# Shaping a minibinder against the FHA domain of FhaB

Our target is FhaB, an FHA domain-containing protein from the Terrabacteria group. The site we are looking at spans a largely hydrophobic stretch of β-strands and the neighbouring loops, which carry several prolines and two arginines.

Here is the target: MDTSRGQIIVQLQGATVQTVDLTADSLTIGRVPDNGLVLPIPPVSRHHAELRLTAQGPVITDLGSTNGTYVGGVRLVAHQEFPLIPGIPVQIGPFVLTYSPT

And here is our starting binder, 79 residues forming two helices joined by a long loop: QEEELEALAIILEYFEMYEELRAEIGEDEEIEWEDDDDDFVWNPNYSMAEILRLFKKYWPKILKALKRKLAKKKKKKKQ

Folding the sequences together gives this model.
């Protein structure tokens, strides 16, 4: 039985627009509905980023997106895994994503 | 401002509608998606009104794909 290993809280202008439970080992993020987390506007790439749950915690990878994935204001290097730290904002287009482990 | 809050409220309704439709379809069901245009170059200085306009332009495409999948699921059940 899969259990939640935390949540991704998605905010726009400080308001929560979506909360996603982390129950699978990976979660794709993008504007099209074949992603696990759908951010459906043109500034988000079709397959923008991927979140992977590892034994050391979640990591996020930018998948070569047009507008980039930012952690704490710093643009990620595409295709390079970066650890998600609770409370440190991840920005994709106008959306701010935060990881909550419980 | 009231205009910013109104735009945000409309966007929240779109996300709620997405979640309701997705739950009815099934989270594991694959959604058939046609080719999409290339990404839009983002301007972080856009207002909420501009962000809402981008949502309104794109969301009918999302909703159409979801409703198409739901209709196929209902037709399959009647057989």
């Amino acid at each position: 039985m899969d259990t939640s290993r935390g949540q991704i809280i998605v905010q726009l202008q400080g308001a929560t627009v979506q909360t996603v439970d982390l129950t699978a080992d990976s979660l794709t993020i993008g504007r099209v509905p074949d992603n696990g987390l759908v951010l459906p506007i043109p500034p988000v790439s079709r397959h923008h980023a991927e979140l992977r749950l590892t034994a050391q915690g979640p990591v996020i990878t930018d998948l070569g997106s047009t507008n980039g994935t930012y952690v704490g204001g710093v643009r990620l290097v595409a295709h390079q895994e970066f650890p998600l730290i609770p409370g440190i904002p991840v920005q994709i287009g106008p959306f701010v994503l935060t990881y909550s482990p419980t | 401002q009231e205009e910013e809050l109104e735009a945000l409220a409309i966007i929240l309704e779109y996300f709620e509608m997405y979640e309701e439709l997705r739950a009815e379809i099934g989270e594991d069901e694959e959604i058939e998606w046609e080719d999409d245009d290339d990404d839009f170059v983002w301007n972080p200085n856009y207002s909420m009104a501009e962000i809402l306009r981008l949502f309104k332009k794109y969301w009918p495409k999302i909703l159409k794909a979801l409703k198409r999948k739901l209709a196929k699921k209902k037709k399959k059940k009647k057989q």

Every structure and binding outcome we discuss is a computer prediction, not a measurement. Each variant mutates the best binder so far, the working design, and is compared with it.

## I31T and Y58Q

We begin with I31T in the loop and Y58Q in the second helix, and predicted binding is reduced. Threonine gives up isoleucine's contact with target Pro33. Glutamine keeps target Pro40 and Ile41, but loses Pro42 and the hydrogen bond to Arg31. Both mutations remove nonpolar surface, so either could be responsible.

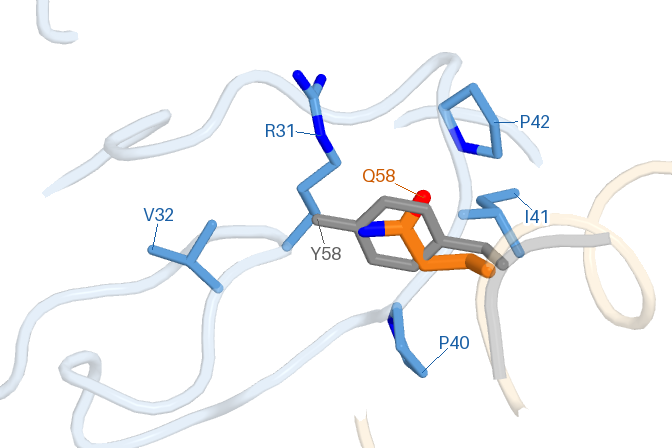
Y58Q, with the old side chain in gray, the new in orange, and target residues including Arg31 and Pro40 to Pro42 in blue. Only one of the repeated predictions is pictured each time, with dashes for its possible hydrogen bonds; a bond that most other predictions lack is treated as absent in the text.

## W33M and V41I

With the loop mutations W33M and V41I, predicted binding is improved. Methionine keeps tryptophan's contact with target Pro33 but releases Val32, while isoleucine only brushes target Thr66 and Asn67. Binder Asp35 now meets target Val32 and Arg46 and takes over the salt bridge to Arg31 from binder Asp36, although binder Tyr58 loses its hydrogen bond to that arginine. Perhaps the loop settles more comfortably. We carry both mutations forward.

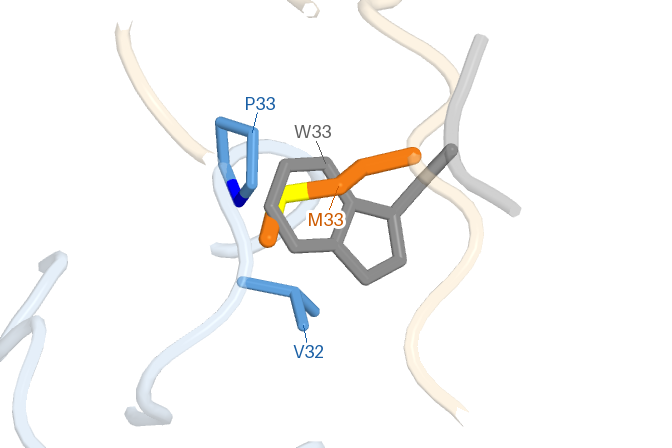
W33M beside target Val32 and Pro33.

## I11V, F15W and E19Y

In the first helix, I11V, F15W and E19Y sharply reduce predicted binding. Valine still meets target Leu12, tryptophan occupies much the same patch as phenylalanine, and both new aromatics hydrogen-bond to target Gln18. These contacts don't explain the drop, so extra hydrogen bonds are no guarantee of progress.

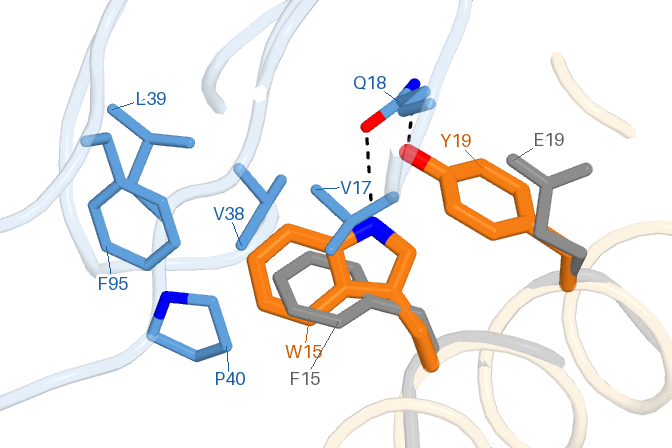
F15W and E19Y among target Val17, Gln18, Leu39, Pro40 and Phe95.

## R22D and F55L

Now take one mutation in each helix, R22D and F55L: predicted binding is greatly reduced. The binder can no longer be placed reliably, so we have only the old contacts. Its Phe55 rests against target Pro40, Ile41 and Phe95, while its Arg22 just grazes target Pro33. Leucine may underfill the hydrophobic patch, though the charge reversal could also matter.

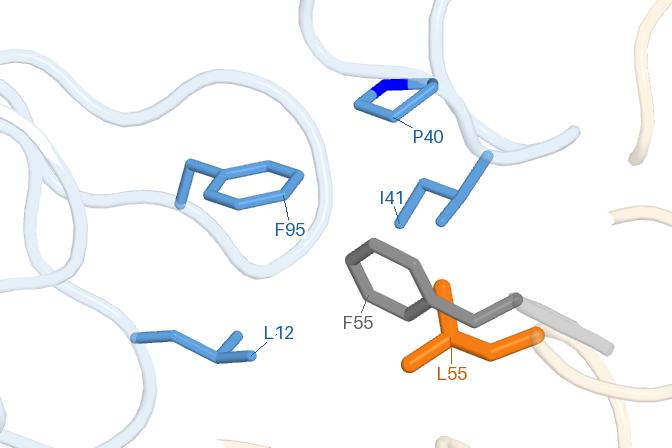
F55L with target Leu12, Pro40, Ile41 and Phe95.

## Y58W and I62W

Predicted binding is also much reduced by Y58W and I62W, both in the second helix. Binder Trp58 loses tyrosine's contact with target Ile41, while binder Trp62 newly reaches target Val38. Meanwhile, the binder's Tyr18 and Leu54 lose their respective contacts with target Val38 and Ile41. The larger rings may be crowding their neighbours off the surface.

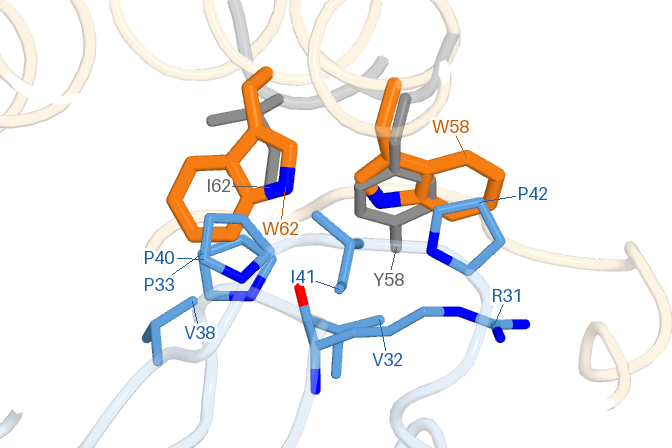
Y58W and I62W near target Arg31, Pro33, Val38 and Pro40 to Pro42.

## D35N and Y58E

Pair D35N in the loop with Y58E in the second helix, and predicted binding is reduced. Neutral asparagine loses the salt bridge to target Arg31, which binder Glu58 and Asp36 now engage instead. But glutamate misses target Pro42, and the loop sheds hydrogen bonds to target Arg31 and Ser45. New charge pairs apparently do not make up for those losses.

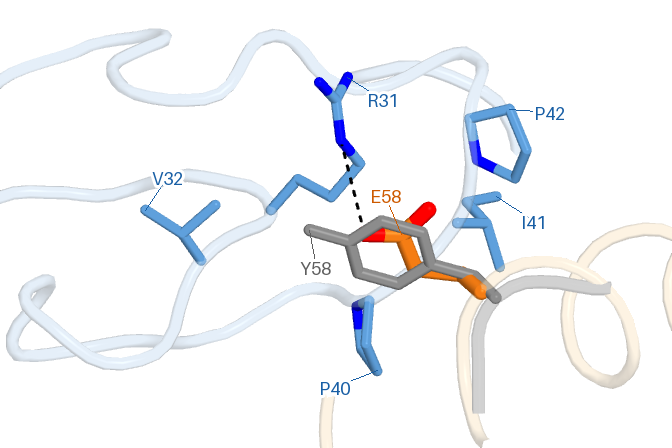
Y58E facing target Arg31, Val32 and Pro40 to Pro42.

## I31L, D39E and F40Y

Three conservative loop mutations, I31L, D39E and F40Y, leave predicted binding reduced. Leucine retains target Pro33. Glutamate, however, loses aspartate's salt bridge to target Arg31 and its hydrogen bonds to Ser45 and Thr66. Tyrosine still lies against target Pro42 and Pro43, but without the backbone hydrogen bond to Pro42. This suggests that the loop's polar contacts depend on reach as well as charge.

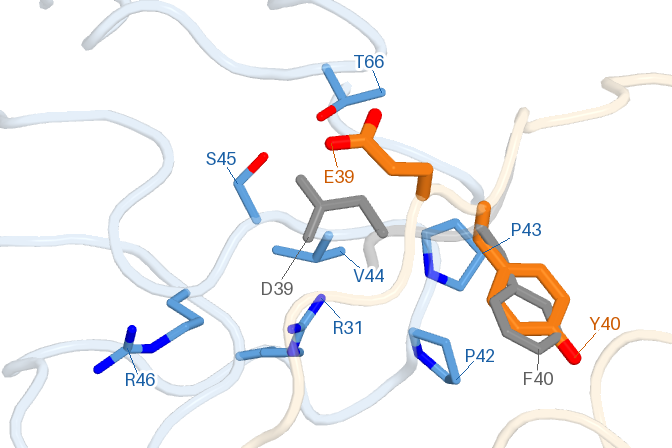
F40Y and D39E alongside target Arg31, Pro42, Pro43, Ser45 and Thr66.

## D37E and D38N

Next door, D37E and D38N leave predicted binding essentially unchanged. Binder position 37 loses a backbone hydrogen bond to target Arg31, and position 38 only skims that arginine before and after. These loop positions seem tolerant in this setting, but with no gain we keep the working design.

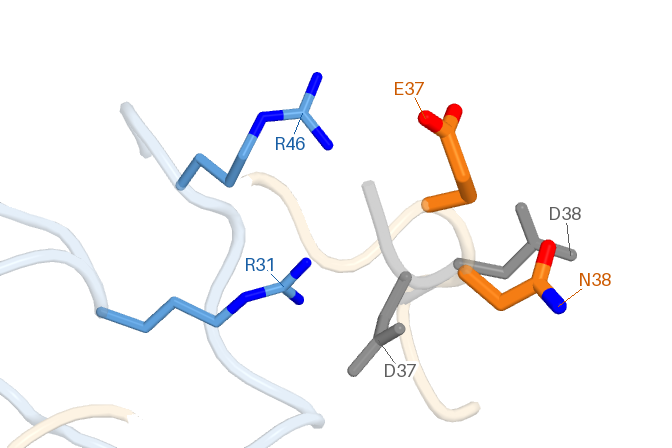
D37E and D38N next to target Arg31 and Arg46.

## L12N, F15W and W42I

When L12N and F15W in the first helix join W42I in the loop, predicted binding is heavily reduced. Asparagine loosens leucine's contact with target Val17, while binder Trp15 again hydrogen-bonds to target Gln18. The binder's original Trp42 spreads across target Pro43, Asn67, Gly93 and Pro94; isoleucine reaches only Pro43. That lost coverage is a plausible cause, though we cannot separate the three mutations.

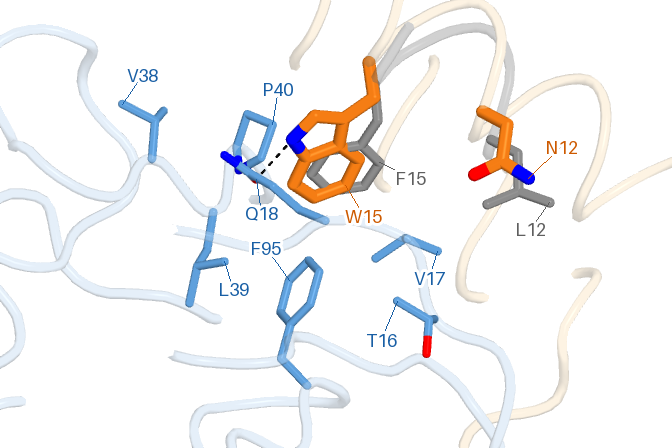
F15W and L12N by target Thr16, Val17, Gln18, Pro40 and Phe95.

## D35E, D38Q and W42L

The loop mutations D35E, D38Q and W42L bring a large reduction in predicted binding, and no dependable arrangement of the complex emerges. Leucine probably cannot span the surface that tryptophan covers, and lengthening binder Asp35 may disturb its salt bridge to target Arg31.

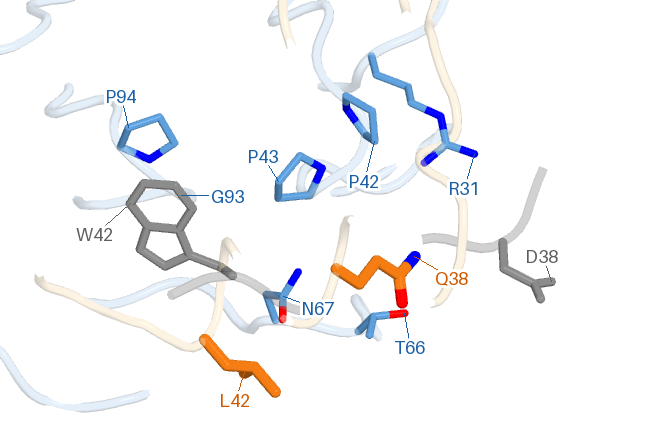
W42L and D38Q, overlaid on the earlier design's pose, with target Arg31, Pro43, Asn67 and Pro94.

## L12R, E32P, L54M and K57G

Spread across both helices and the loop, L12R, E32P, L54M and K57G improve predicted binding. Arginine keeps leucine's contact with target Val17 and adds a hydrogen bond to the Thr16 backbone, as its long stem and polar tip allow. Nearby, binder Phe15 gains target Leu39, and binder Glu19 hydrogen-bonds to target Gln18.

Methionine holds target Ile41 and Pro43 but lets go of Pro42. The new proline and glycine make little or no contact, though proline might stiffen the loop. We cannot credit any one mutation, and all four enter the working design.

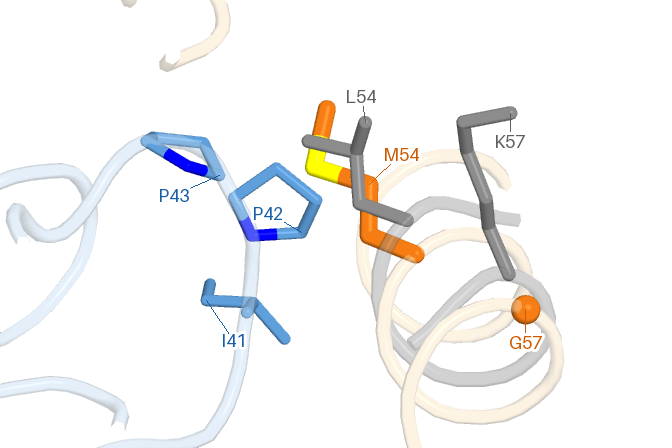
L54M and K57G opposite target Ile41, Pro42 and Pro43.

## M17E, W59Y and K67L

After the helix mutations M17E, W59Y and K67L, predicted binding is improved. None of the old side chains steadily contacts the target, and among the new ones only tyrosine grazes it, at Pro40. Yet the loop's contacts shift: binder Asp38 replaces Asp39 in a salt bridge to target Arg31, and binder Asp36 gains a backbone hydrogen bond to that arginine. The benefit may be indirect, and the contacts leave its cause unclear. We keep all three.

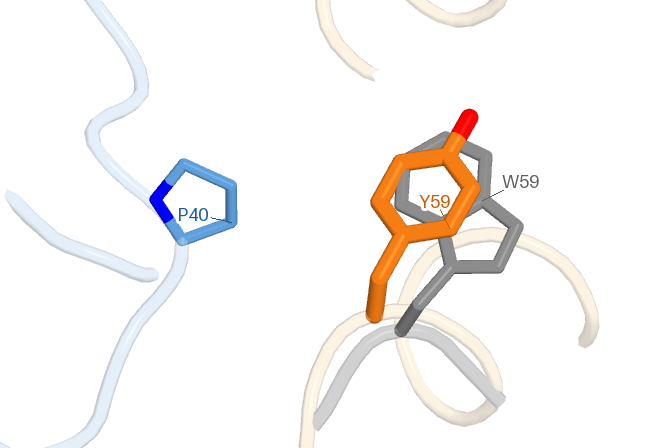
W59Y near target Pro40.

## E4D, I31V and K75A

Shortening three side chains with E4D, I31V and K75A reduces predicted binding steeply. The two helix positions, 4 and 75, have little or no contact to lose. In the loop, valine falls short of target Pro33, and binder Asp35 loses its salt bridge to target Arg31. Binder Glu19 also loses its hydrogen bond to target Gln18. A few contacts appear elsewhere, but the losses hint that isoleucine helps seat the loop.

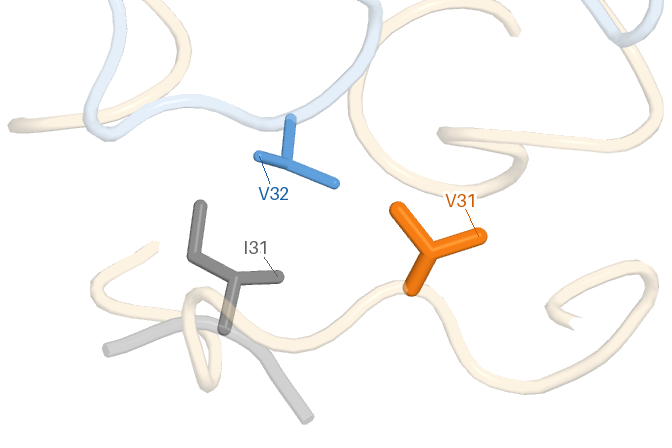
I31V beside target Val32, with the old binder laid onto the new pose.

## F15W, M33F, D36Q and I51F

With F15W, M33F, D36Q and I51F, predicted binding is far reduced, and the binder's placement becomes uncertain. In the working design, Phe15 nestles among target Val17, Leu39 and Phe95, while binder Met33 and Ile51 meet target Pro33 and Pro94, respectively. Added bulk at these spots may spoil the fit, although position 33 has housed a tryptophan before.

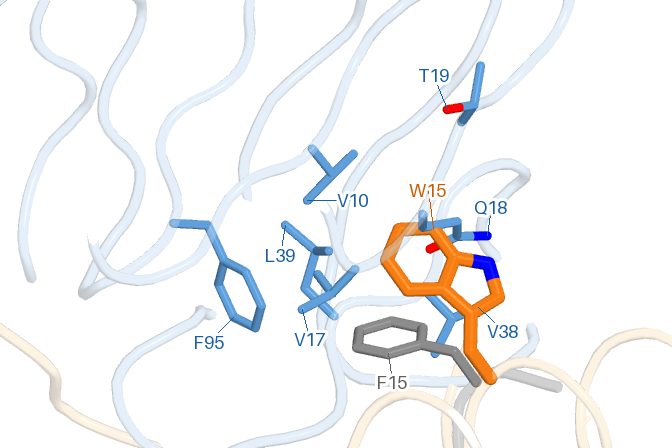
F15W, superposed on the earlier design's pose, amid target Val17, Gln18, Leu39 and Phe95.

## D35T, D36E, D38E and M54Q

Here D35T, D36E and D38E alter the loop and M54Q the second helix, and predicted binding is strongly reduced. Threonine loses the salt bridge to target Arg31, and binder Glu36 has no lasting contact. Binder Glu38 loses aspartate's bridges to target Arg31 and Arg46, while glutamine leaves target Pro43. The binder's Asp37 and Asp39 pick up target Arg31, apparently without compensating. Notice that position 38, which seemed tolerant earlier, now has much more to lose.

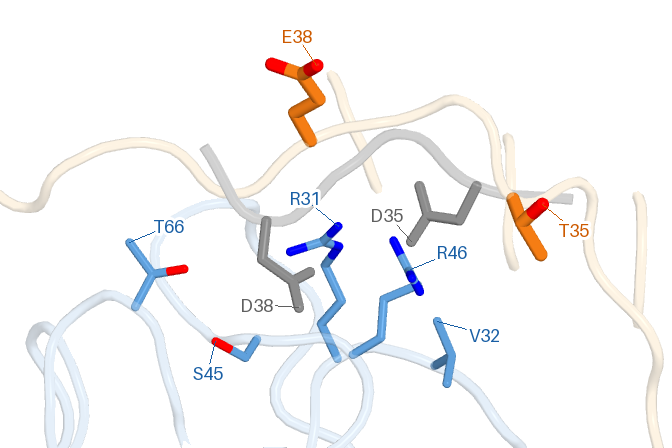
D38E and D35T with target Arg31, Val32, Ser45, Arg46 and Thr66.

## D37W and Y58K

Combining D37W in the loop with Y58K in the second helix greatly reduces predicted binding, leaving no trustworthy pose. In the working design, Asp37 and Tyr58 both hydrogen-bond to target Arg31, the aspartate through its backbone. Removing an acid and adding a lysine near that arginine could be electrostatically unfavourable, and the ring covering target Pro40 to Pro42 is gone too.

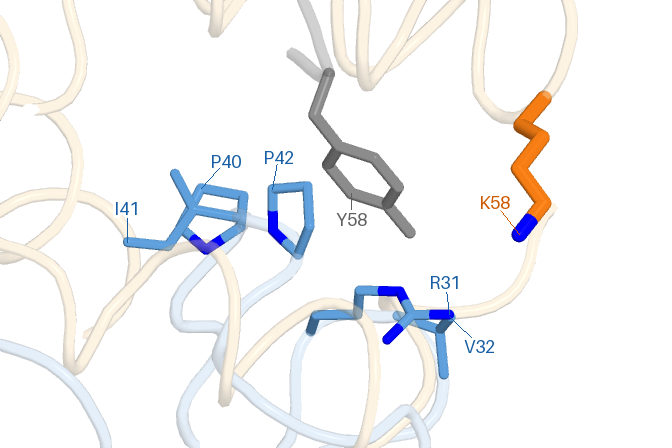
Y58K, placed on the earlier design's pose, near target Arg31 and Pro40 to Pro42.

## What this target wants

The best design carries W33M and V41I; L12R, E32P, L54M and K57G; and M17E, W59Y and K67L. Its predicted binding is greatly improved over the start, and its interface is modelled with confidence.

Here is its sequence: QEEELEALAIIREYFEEYEELRAEIGEDEEIPMEDDDDDFIWNPNYSMAEILRMFKGYYPKILKALLRKLAKKKKKKKQ

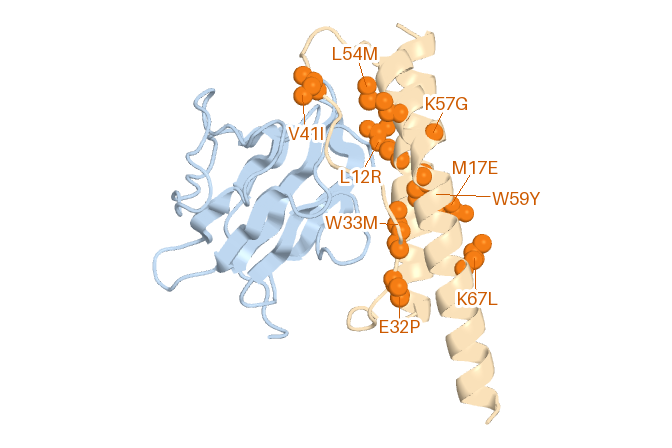
The final complex, with the target pale blue, the binder pale orange, and side chains that differ from the start as orange spheres.

Because mutations always come in groups, our lessons about single positions are inferences. First, the predictions favor well-fitted aromatics: binder Phe15 on the strands, Phe55 against target Ile41 and Phe95, binder Phe40 and Trp42 around target Pro43, and binder Tyr58 between target Arg31 and Pro40 to Pro42.

Second, they favor binder Ile31 and Met33 as nonpolar partners for target Pro33, and a long hydrogen-bond donor at binder position 12. Third, they favor short acids, especially binder Asp35 and Asp38, facing target Arg31 and Arg46.

They argue against shrinking binder positions 31, 42 or 55, putting tryptophan at 15 or 62, replacing Tyr58, or lengthening an aspartate that already holds a salt bridge. On this surface, a side chain's size and reach seem to matter as much as its chemical class.